The target is diphosphoinositol polyphosphate phosphohydrolase 2.

Target sequence: MMKFKPNQTRTYDREGFKKRAACLCFRSEQEDEVLLVSSSRYPDQWIVPGGGMEPEEEPGGAAVREVYEEAGVKGKLGRLLGIFENQDRKHRTYVYVLTVTEILEDWEDSVNIGRKREWFKVEDAIKVLQCHKPVHAEYLEKLKLGCSPANGNSTVPSLPDNNALFVTAAQTSGLPSSVR

Starting binder sequence: GEVEEKRREIKEIIEDLSSEGQRFLRAILRKGVRTPREVLEEYGKSVERSRKKGYRVLRPLDLEKEVYLLELLKYVSFEELLEWVDEAYEDDDD

Computed backbone of the complex, before any changes:
């Protein structure tokens, strides 16, 4: 029986978590309106656009690619808001802020699968995400606390330019060379 | 036996599709596509729309896999195939 060549478009970290990237796509630098897309499985539900990182892809590049494909937008990539875990699904998602500068009318997922998009005020986005995508709602809740990204403790995951604590912690927790 | 081997192969192929491929396959199955010829017809429509708008098309490797999956429907019901695609492509990733 014919065996297809591997189509290795997914990446995982050393703990087996699928690596994902996503953007909070804002209408302006005021970060008060965010773009959500419809769920492919449940079209009446909303989600934050994002998806799996491909091999050798940097997280910021993946985030930009995913929102272009799923939401039909380009923009100025901003700060990394954080890395969010979904333990039940074994995903780790790099979530960036992005300020939209260009909106495509007929984008890839719209053409190929009928995906929809809609602007929400941040507080409304949290409400529509809460029931079925509470981790996505968490991205936005952290944004509302974002003047100080205190995820509860002394270890702030921000990456300073010199020797980032986050980088040092990752090196200490294991070899930086992840197993492929 | 042979049936279990083919059912495992089907699941592996679904999981090996790109995210784009999984989205496309799911969308056409929900439209009722059931044959390899219908997959090719839907692909052709998607290519025409994408070229007119300048978007990239589905990867050829995903298309080959999706055509082959529909040839394997004697080993899995259509309802099972759709269920397995839905499970592999859960929108909690989105």
């Amino acid at each position: 029986m014919m065996k297809f060549k591997p189509n290795q478009t997914r990446t995982y970290d050393r703990e087996g978590f699928k690596k994902r990237a996503a953007c909070l796509c804002f209408r302006s630098e005021q970060e008060d309106e965010v773009l959500l897309v419809s769920s492919s499985r449940y079209p009446d539900q909303w989600i934050v656009p994002g998806g799996g990182m491909e091999p050798e892809e940097e997280p910021g590049g993946a985030a930009v690619r995913e929102v272009y494909e799923e939401a039909g937008v380009k923009g100025k990539l901003g700060r990394l808001l954080g890395i969010f875990e979904n333990q039940d699904r074994k995903h780790r998602t790099y979530v960036y802020v992005l300020t939209v500068t260009e909106i495509l009318e007929d984008w890839e997922d719209s053409v190929n699968i009928g995906r929809k998009r809609e602007w929400f005020k941040v507080e409304d986005a949290i409400k529509v995400l809460q029931c079925h995508k509470p981790v996505h709602a968490e991205y936005l809740e952290k944004l509302k606390l974002g003047c100080s990204p205190a995820n509860g403790n002394s270890t702030v995951p921000s990456l300073p330019d010199n020797n980032a604590l986050f980088v040092t912690a990752a090196q200490t927790s294991g070899l930086p060379s992840s197993v492929r | 036996g042979e049936v279990e081997e083919k059912r495992r192969e089907i699941k592996e192929i679904i999981e090996d599709l790109s995210s784009e491929g999984q989205r496309f396959l799911r969308a056409i199955l929900r439209k009722g596509v059931r044959t390899p010829r219908e997959v090719l017809e839907e692909y052709g429509k998607s290519v025409e729309r994408s070229r007119k708008k300048g978007y990239r098309v589905l990867r050829p490797l995903d298309l080959e896999k999706e055509v082959y999956l529909l040839e394997l429907l004697k080993y899995v019901s259509f309802e099972e195939l759709l269920e397995w695609v839905d499970e592999a492509y859960e929108d909690d990733d989105d």

All structures and effects described here come from computational prediction, not measurement, and real binding may differ.

The first mutant changes I to V at position 13, in the binder's first helix. The starting design has no reliable placement on the target, so I13 has no contacts to assign. Predicted affinity is essentially unchanged. The mutant's placement is also uncertain, and the start remains the working design.

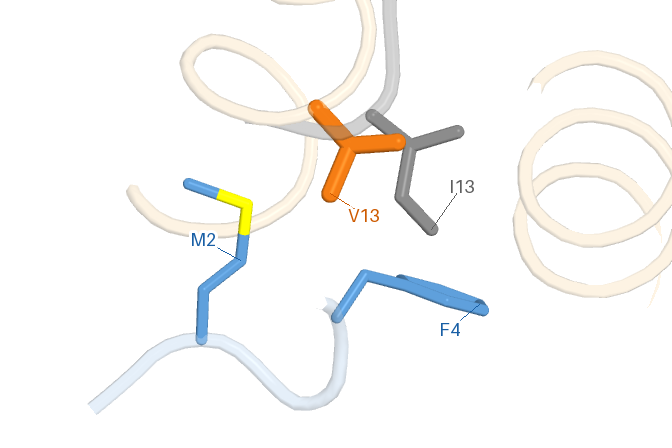
I to V at position 13, with the old side chain in gray, the new one in orange, and target residues M2 and F4 in blue. Here and below, any dashes link polar atoms that lie close in one sampled model; some don't hold up in repeat predictions, and the text doesn't count them.

The next mutant combines E to L at position 20, in helix 2, with D to S at position 93, in helix 5. Neither original residue has a dependable partner on the target. Together the mutations leave the predicted stability of the complex about where it was. The binder still has no settled position, and neither is kept.

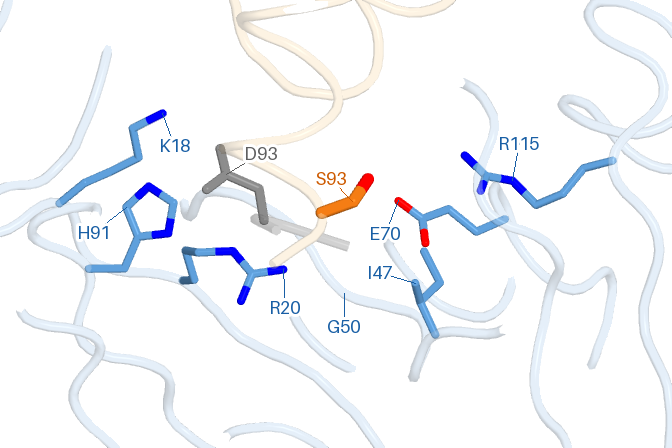
D to S at position 93, shown with target residues including K18, R20, I47 and R115.

In a binder loop, Y to W at position 55 replaces another residue whose contacts cannot be assigned. Predicted affinity increases greatly. The binder now takes up a defined position, with W55 lying against target W107, E108 and V111. The larger indole probably covers this partly hydrophobic patch better than tyrosine can, giving the binder an anchor. This mutant becomes the working design.

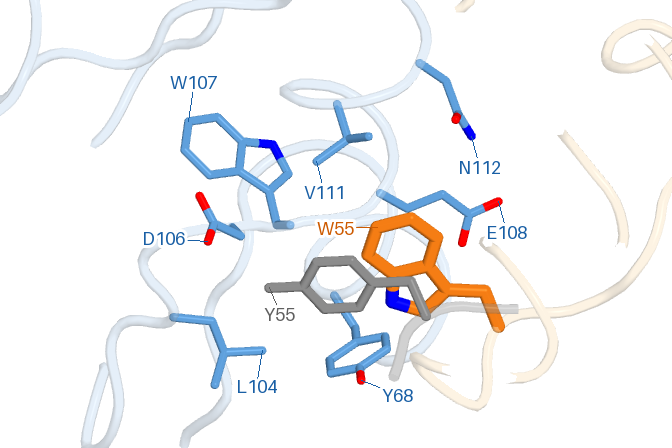
Y to W at position 55, shown with target residues including W107, E108 and V111.

With W55 in place, I to V at position 13 is tried again, and here I13 rests against target F4. There is no appreciable change in predicted affinity. Valine still reaches F4, which suggests that isoleucine's extra carbon adds little. The working design keeps I13.

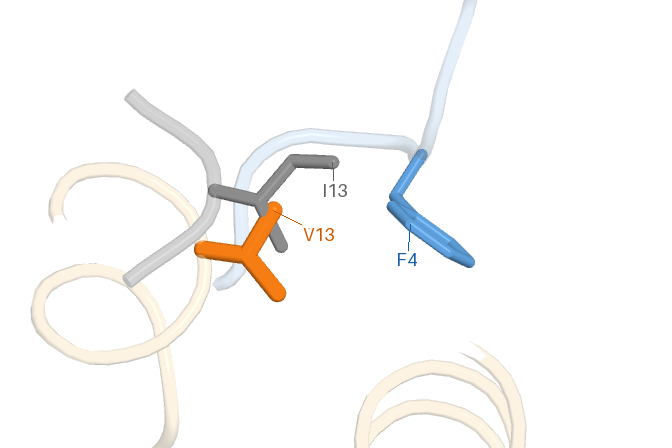
I to V at position 13, beside target F4.

Next comes R to K at position 56. This loop arginine forms salt bridges with target E54 and E69, while sitting near the like charge of target R65. The mutation is predicted to destabilize the complex. Lysine keeps the bridge to E54 but loses E69, probably because its single amino group cannot span both carboxylates as the broad guanidinium does. R56 stays.

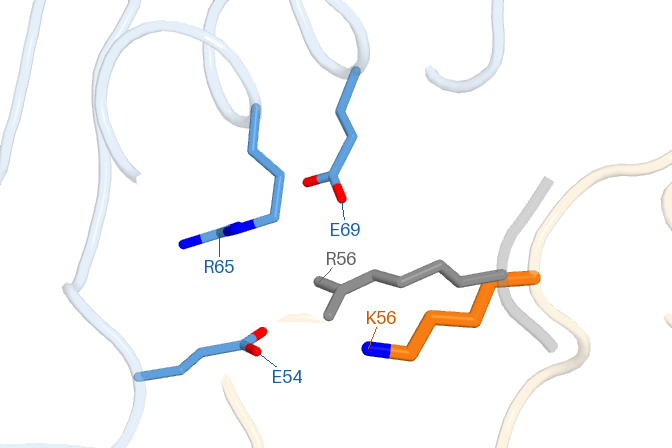
R to K at position 56, with target E54, R65 and E69.

Near the binder's C terminus, D to E at position 93 lengthens a side chain that lies against target I47. Predicted affinity increases. E93 retains that contact, gains a salt bridge to target R115 and hydrogen bonds to the side chain and backbone of target S40, and bonds through its own backbone to target H136. Its binder neighbour D94 shifts from target R20 and N86 to R89. Since the charge is the same, the likely advantage is reach. E93 joins the working design.

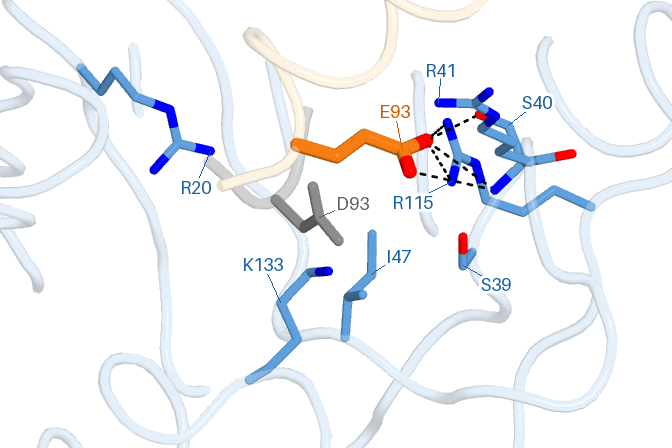
D to E at position 93, among target residues including S40, I47 and R115.

The same exchange in helix 1, D to E at position 16, alters a residue that nestles against target P6 and N7 and hydrogen bonds with N7, including its backbone. Here predicted affinity decreases. E16 only grazes target N7 and R10, and binder L61 also loses its contact with N7. The short aspartate seems to fit closely against this target loop, where an extra methylene would put the carboxylate out of register. D16 is retained.

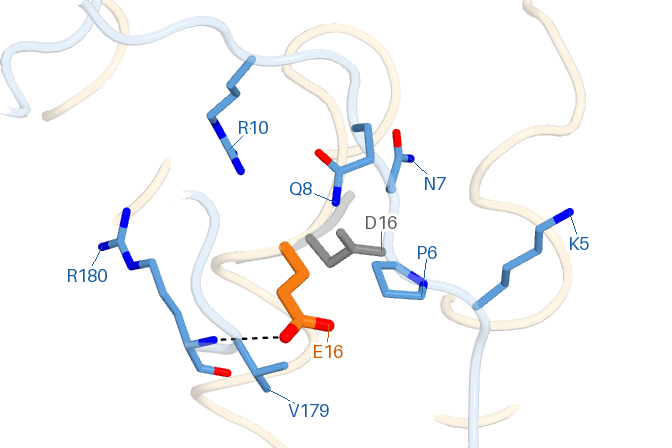
D to E at position 16, with target residues including P6, N7 and R10.

A double mutant pairs D to Y at position 16 with R to N at position 56. D16 holds target P6 and N7, and R56 bridges target E54 and E69. The pair is predicted to destabilize the complex severely. Y16 still touches P6 but makes no hydrogen bonds to N7, while N56 has no salt bridges and merely brushes target E108. Binder R59 and L61 let go of N7 as well. Both sites plausibly contribute, though their shares cannot be separated, and neither mutation is kept.

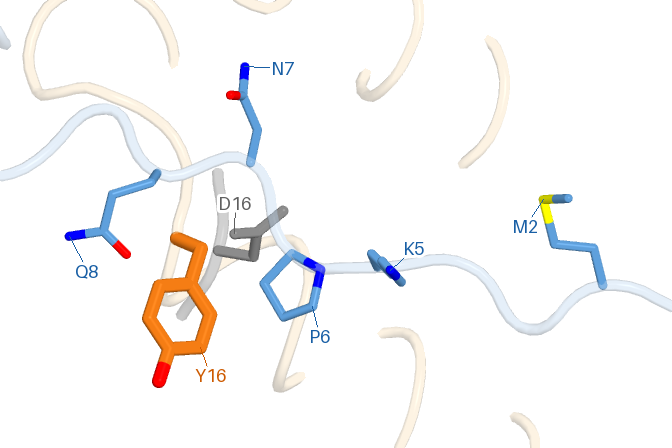
D to Y at position 16, with target M2, K5, P6, N7 and Q8.

Another pairing is W to Y at position 55 with D to E at position 91. W55 sits on target W107, E108 and V111, while D91 forms a salt bridge with target R89 and hydrogen bonds to target H91. Predicted affinity decreases sharply. Y55 keeps only the E108 contact, and E91 keeps only its backbone hydrogen bond to H91. The earlier comparison of tyrosine with tryptophan suggests that the smaller ring is costly, but the lost R89 bridge may matter too. The working design is unchanged.

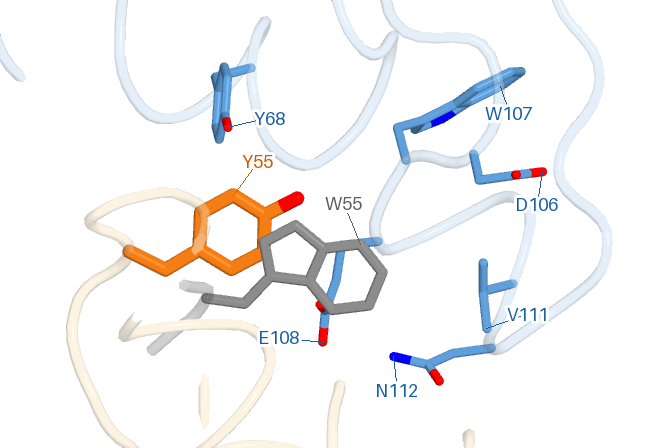
W to Y at position 55, with target residues including W107, E108 and V111.

In helix 4, E to P at position 64 replaces a residue in only glancing contact with target F4. This is predicted to destabilize the complex. P64 makes no consistent contact, binder I13 comes away from F4, and binder D16 loses its hold on target P6 and the N7 backbone. Proline lacks an amide hydrogen and restricts the main chain, so it may disturb the helical surface that receives the target's N-terminal segment. E64 stays.

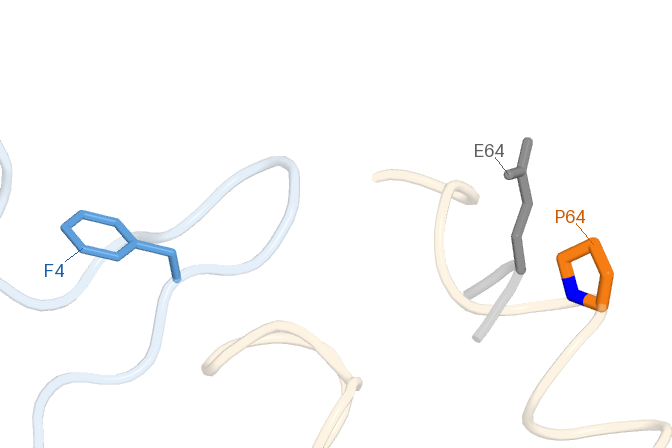
E to P at position 64, near target F4.

The mutation R to A at position 49 truncates a helix 3 side chain that leans on target V111 and hydrogen bonds to target N112. Predicted affinity holds about level. Alanine makes neither contact, while elsewhere binder E83 and E87 gain salt bridges to target R41. Those gains may compensate, or the R49 contacts may simply be worth little. The working design keeps R49.

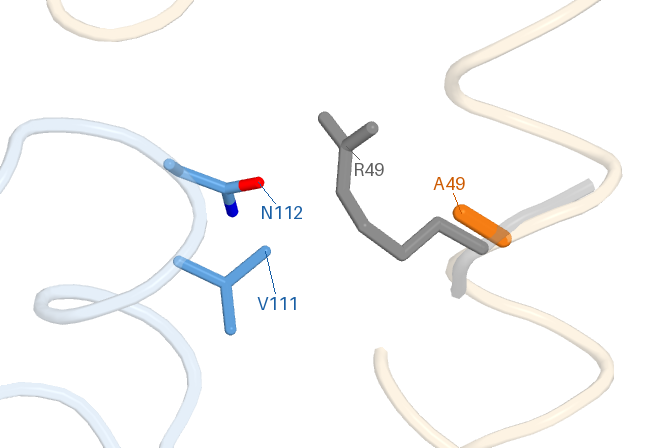
R to A at position 49, with target V111 and N112.

The next mutant carries R to Q at position 56 and D to L at position 91. Both original residues form salt bridges, R56 with target E54 and E69, and D91 with target R89, alongside its hydrogen bonds to target H91. A large decrease in predicted affinity follows. Q56 only skims the acidic patch, and L91 rests against R89 without the salt bridge or the bonds to H91. Binder D16 also loosens from target P6 and N7. Removing complementary charge at both sites is the likely cause, although neither mutation can be singled out. Both are dropped.

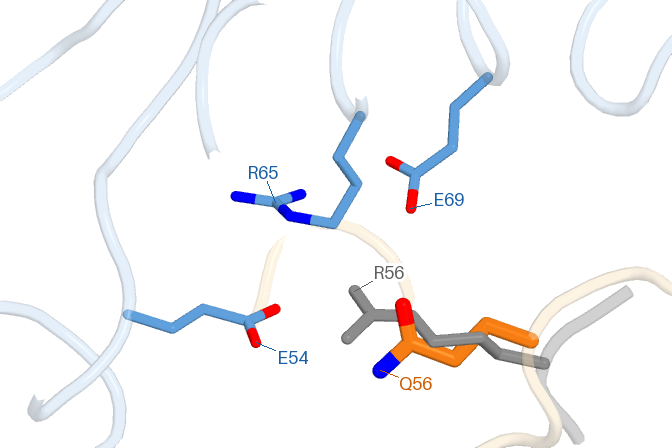
R to Q at position 56, with target E54, R65 and E69.

At the binder's C terminus, D to Q at position 94 neutralizes a side chain that forms salt bridges with target R89 and K133; its backbone bonds to target H136. The mutation is predicted to stabilize the complex. Q94 gives up the salt bridges but keeps the H136 bond, adds a backbone hydrogen bond to target N86, and lies against target R89 and H91. Binder E90 also gains contact with target Y42. In a tail already crowded with acids, fit may be worth more than another negative charge. Q94 is carried forward.

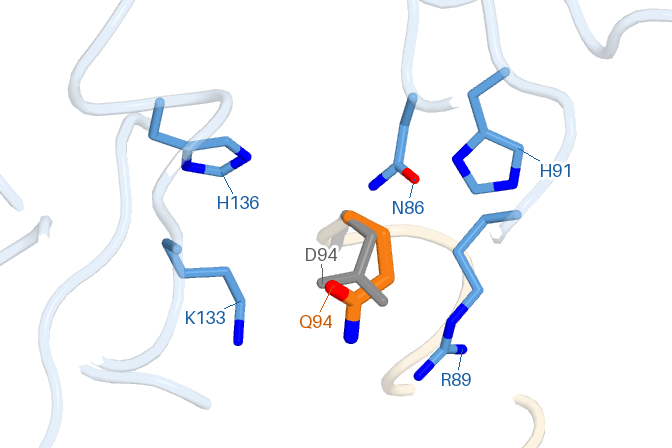
D to Q at position 94, with target N86, R89, H91, K133 and H136.

R to L at position 26 comes together with D to E at position 86. R26, in helix 2, touches target S40 and hydrogen bonds to its backbone, while D86, in helix 5, lies against target R41. Predicted affinity increases with this pair. L26 hardly reaches S40, but binder R30 takes over the backbone hydrogen bond. E86 stays against R41, and binder E87 now joins it. This rearrangement may improve the fit around S40 and R41, though the contacts do not show which mutation is responsible. Both enter the working design.

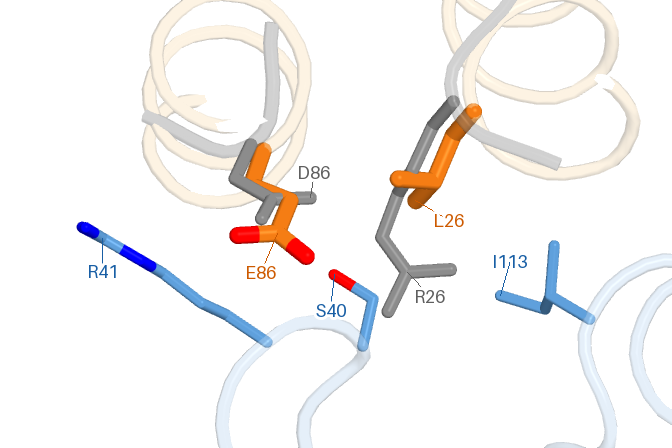
R to L at position 26 and D to E at position 86, with target S40, R41 and I113.

Back in the loop, W to H at position 55 puts a smaller, more polar ring in place of the indole that covers target W107, E108 and V111. The change is predicted to destabilize the complex. H55 leaves that patch and makes only faint contact with target Y68, E105 and D106, while binder R49 loses target V111 and N112. As with tyrosine, an aromatic ring alone seems insufficient without tryptophan's broad nonpolar face. W55 stays.

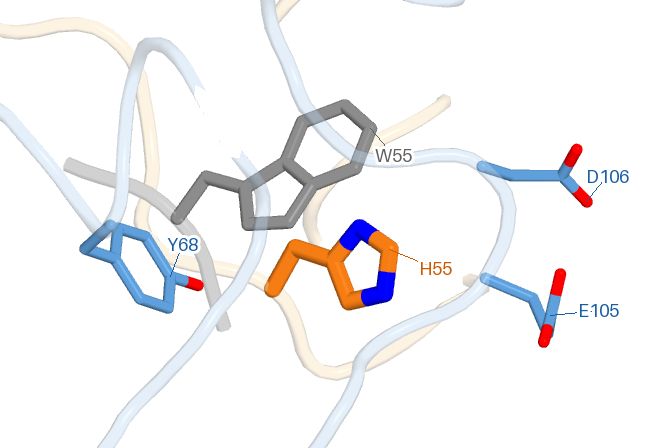
W to H at position 55, with the old binder laid onto the new pose and target Y68, E105 and D106 shown.

In the acidic tail, D to G at position 92 removes a side chain that forms a salt bridge with target K18 and hydrogen bonds to the backbone of target G52, but also lies near the like charge of target E70. Predicted affinity is much the same. G92 retains only the existing backbone hydrogen bond to target R20. Relief of the repulsion from E70 may offset the lost attractions. The working design keeps D92.

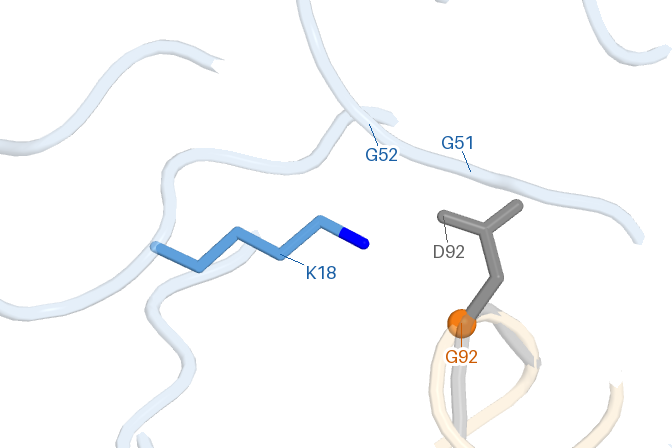
D to G at position 92, with target K18, G51 and G52.

The best design overall carries R to L at position 26, Y to W at position 55, D to E at positions 86 and 93, and D to Q at position 94. Its predicted affinity is far higher than that of the start, and its interface is modelled with confidence.

Final binder sequence: GEVEEKRREIKEIIEDLSSEGQRFLLAILRKGVRTPREVLEEYGKSVERSRKKGWRVLRPLDLEKEVYLLELLKYVSFEELLEWVEEAYEDDEQ

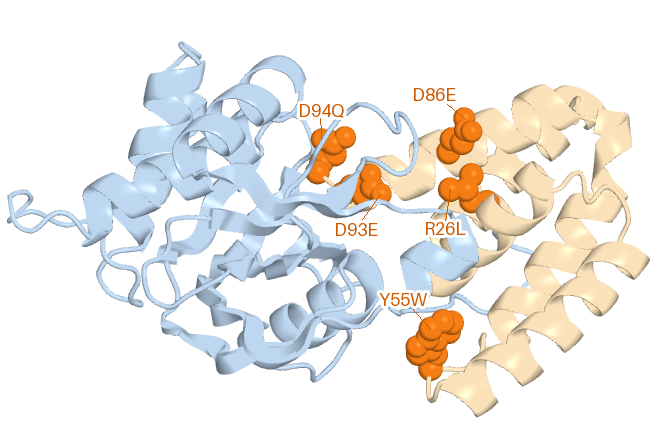
The whole final complex, with the target in pale blue, the binder in pale orange, and side chains that differ from the start as orange spheres.

Against this target, the predictions favor above all a tryptophan at binder position 55, covering target W107, E108 and V111. Beside it they favor an arginine at 56 that can reach both target E54 and E69. The target's N-terminal segment is best met by a short aspartate at 16, against P6 and N7, and by an undisturbed helix 4 alongside F4. In the binder's tail, the preferences are glutamate at 93, long enough to reach target S40 and R115, and neutral glutamine over aspartate at 94. Aspartate at 91, facing target R89 and H91, and the pairing of leucine at 26 with glutamate at 86, near target S40 and R41, also look favorable, although that evidence comes only from double mutants.

Valine at 13, alanine at 49 and glycine at 92 are tolerated without predicted gain, so a visible contact need not be an essential one. The changes to avoid, on these predictions, are a smaller ring at 55, lysine or a neutral amide at 56, a longer or bulkier side chain at 16, and proline at 64.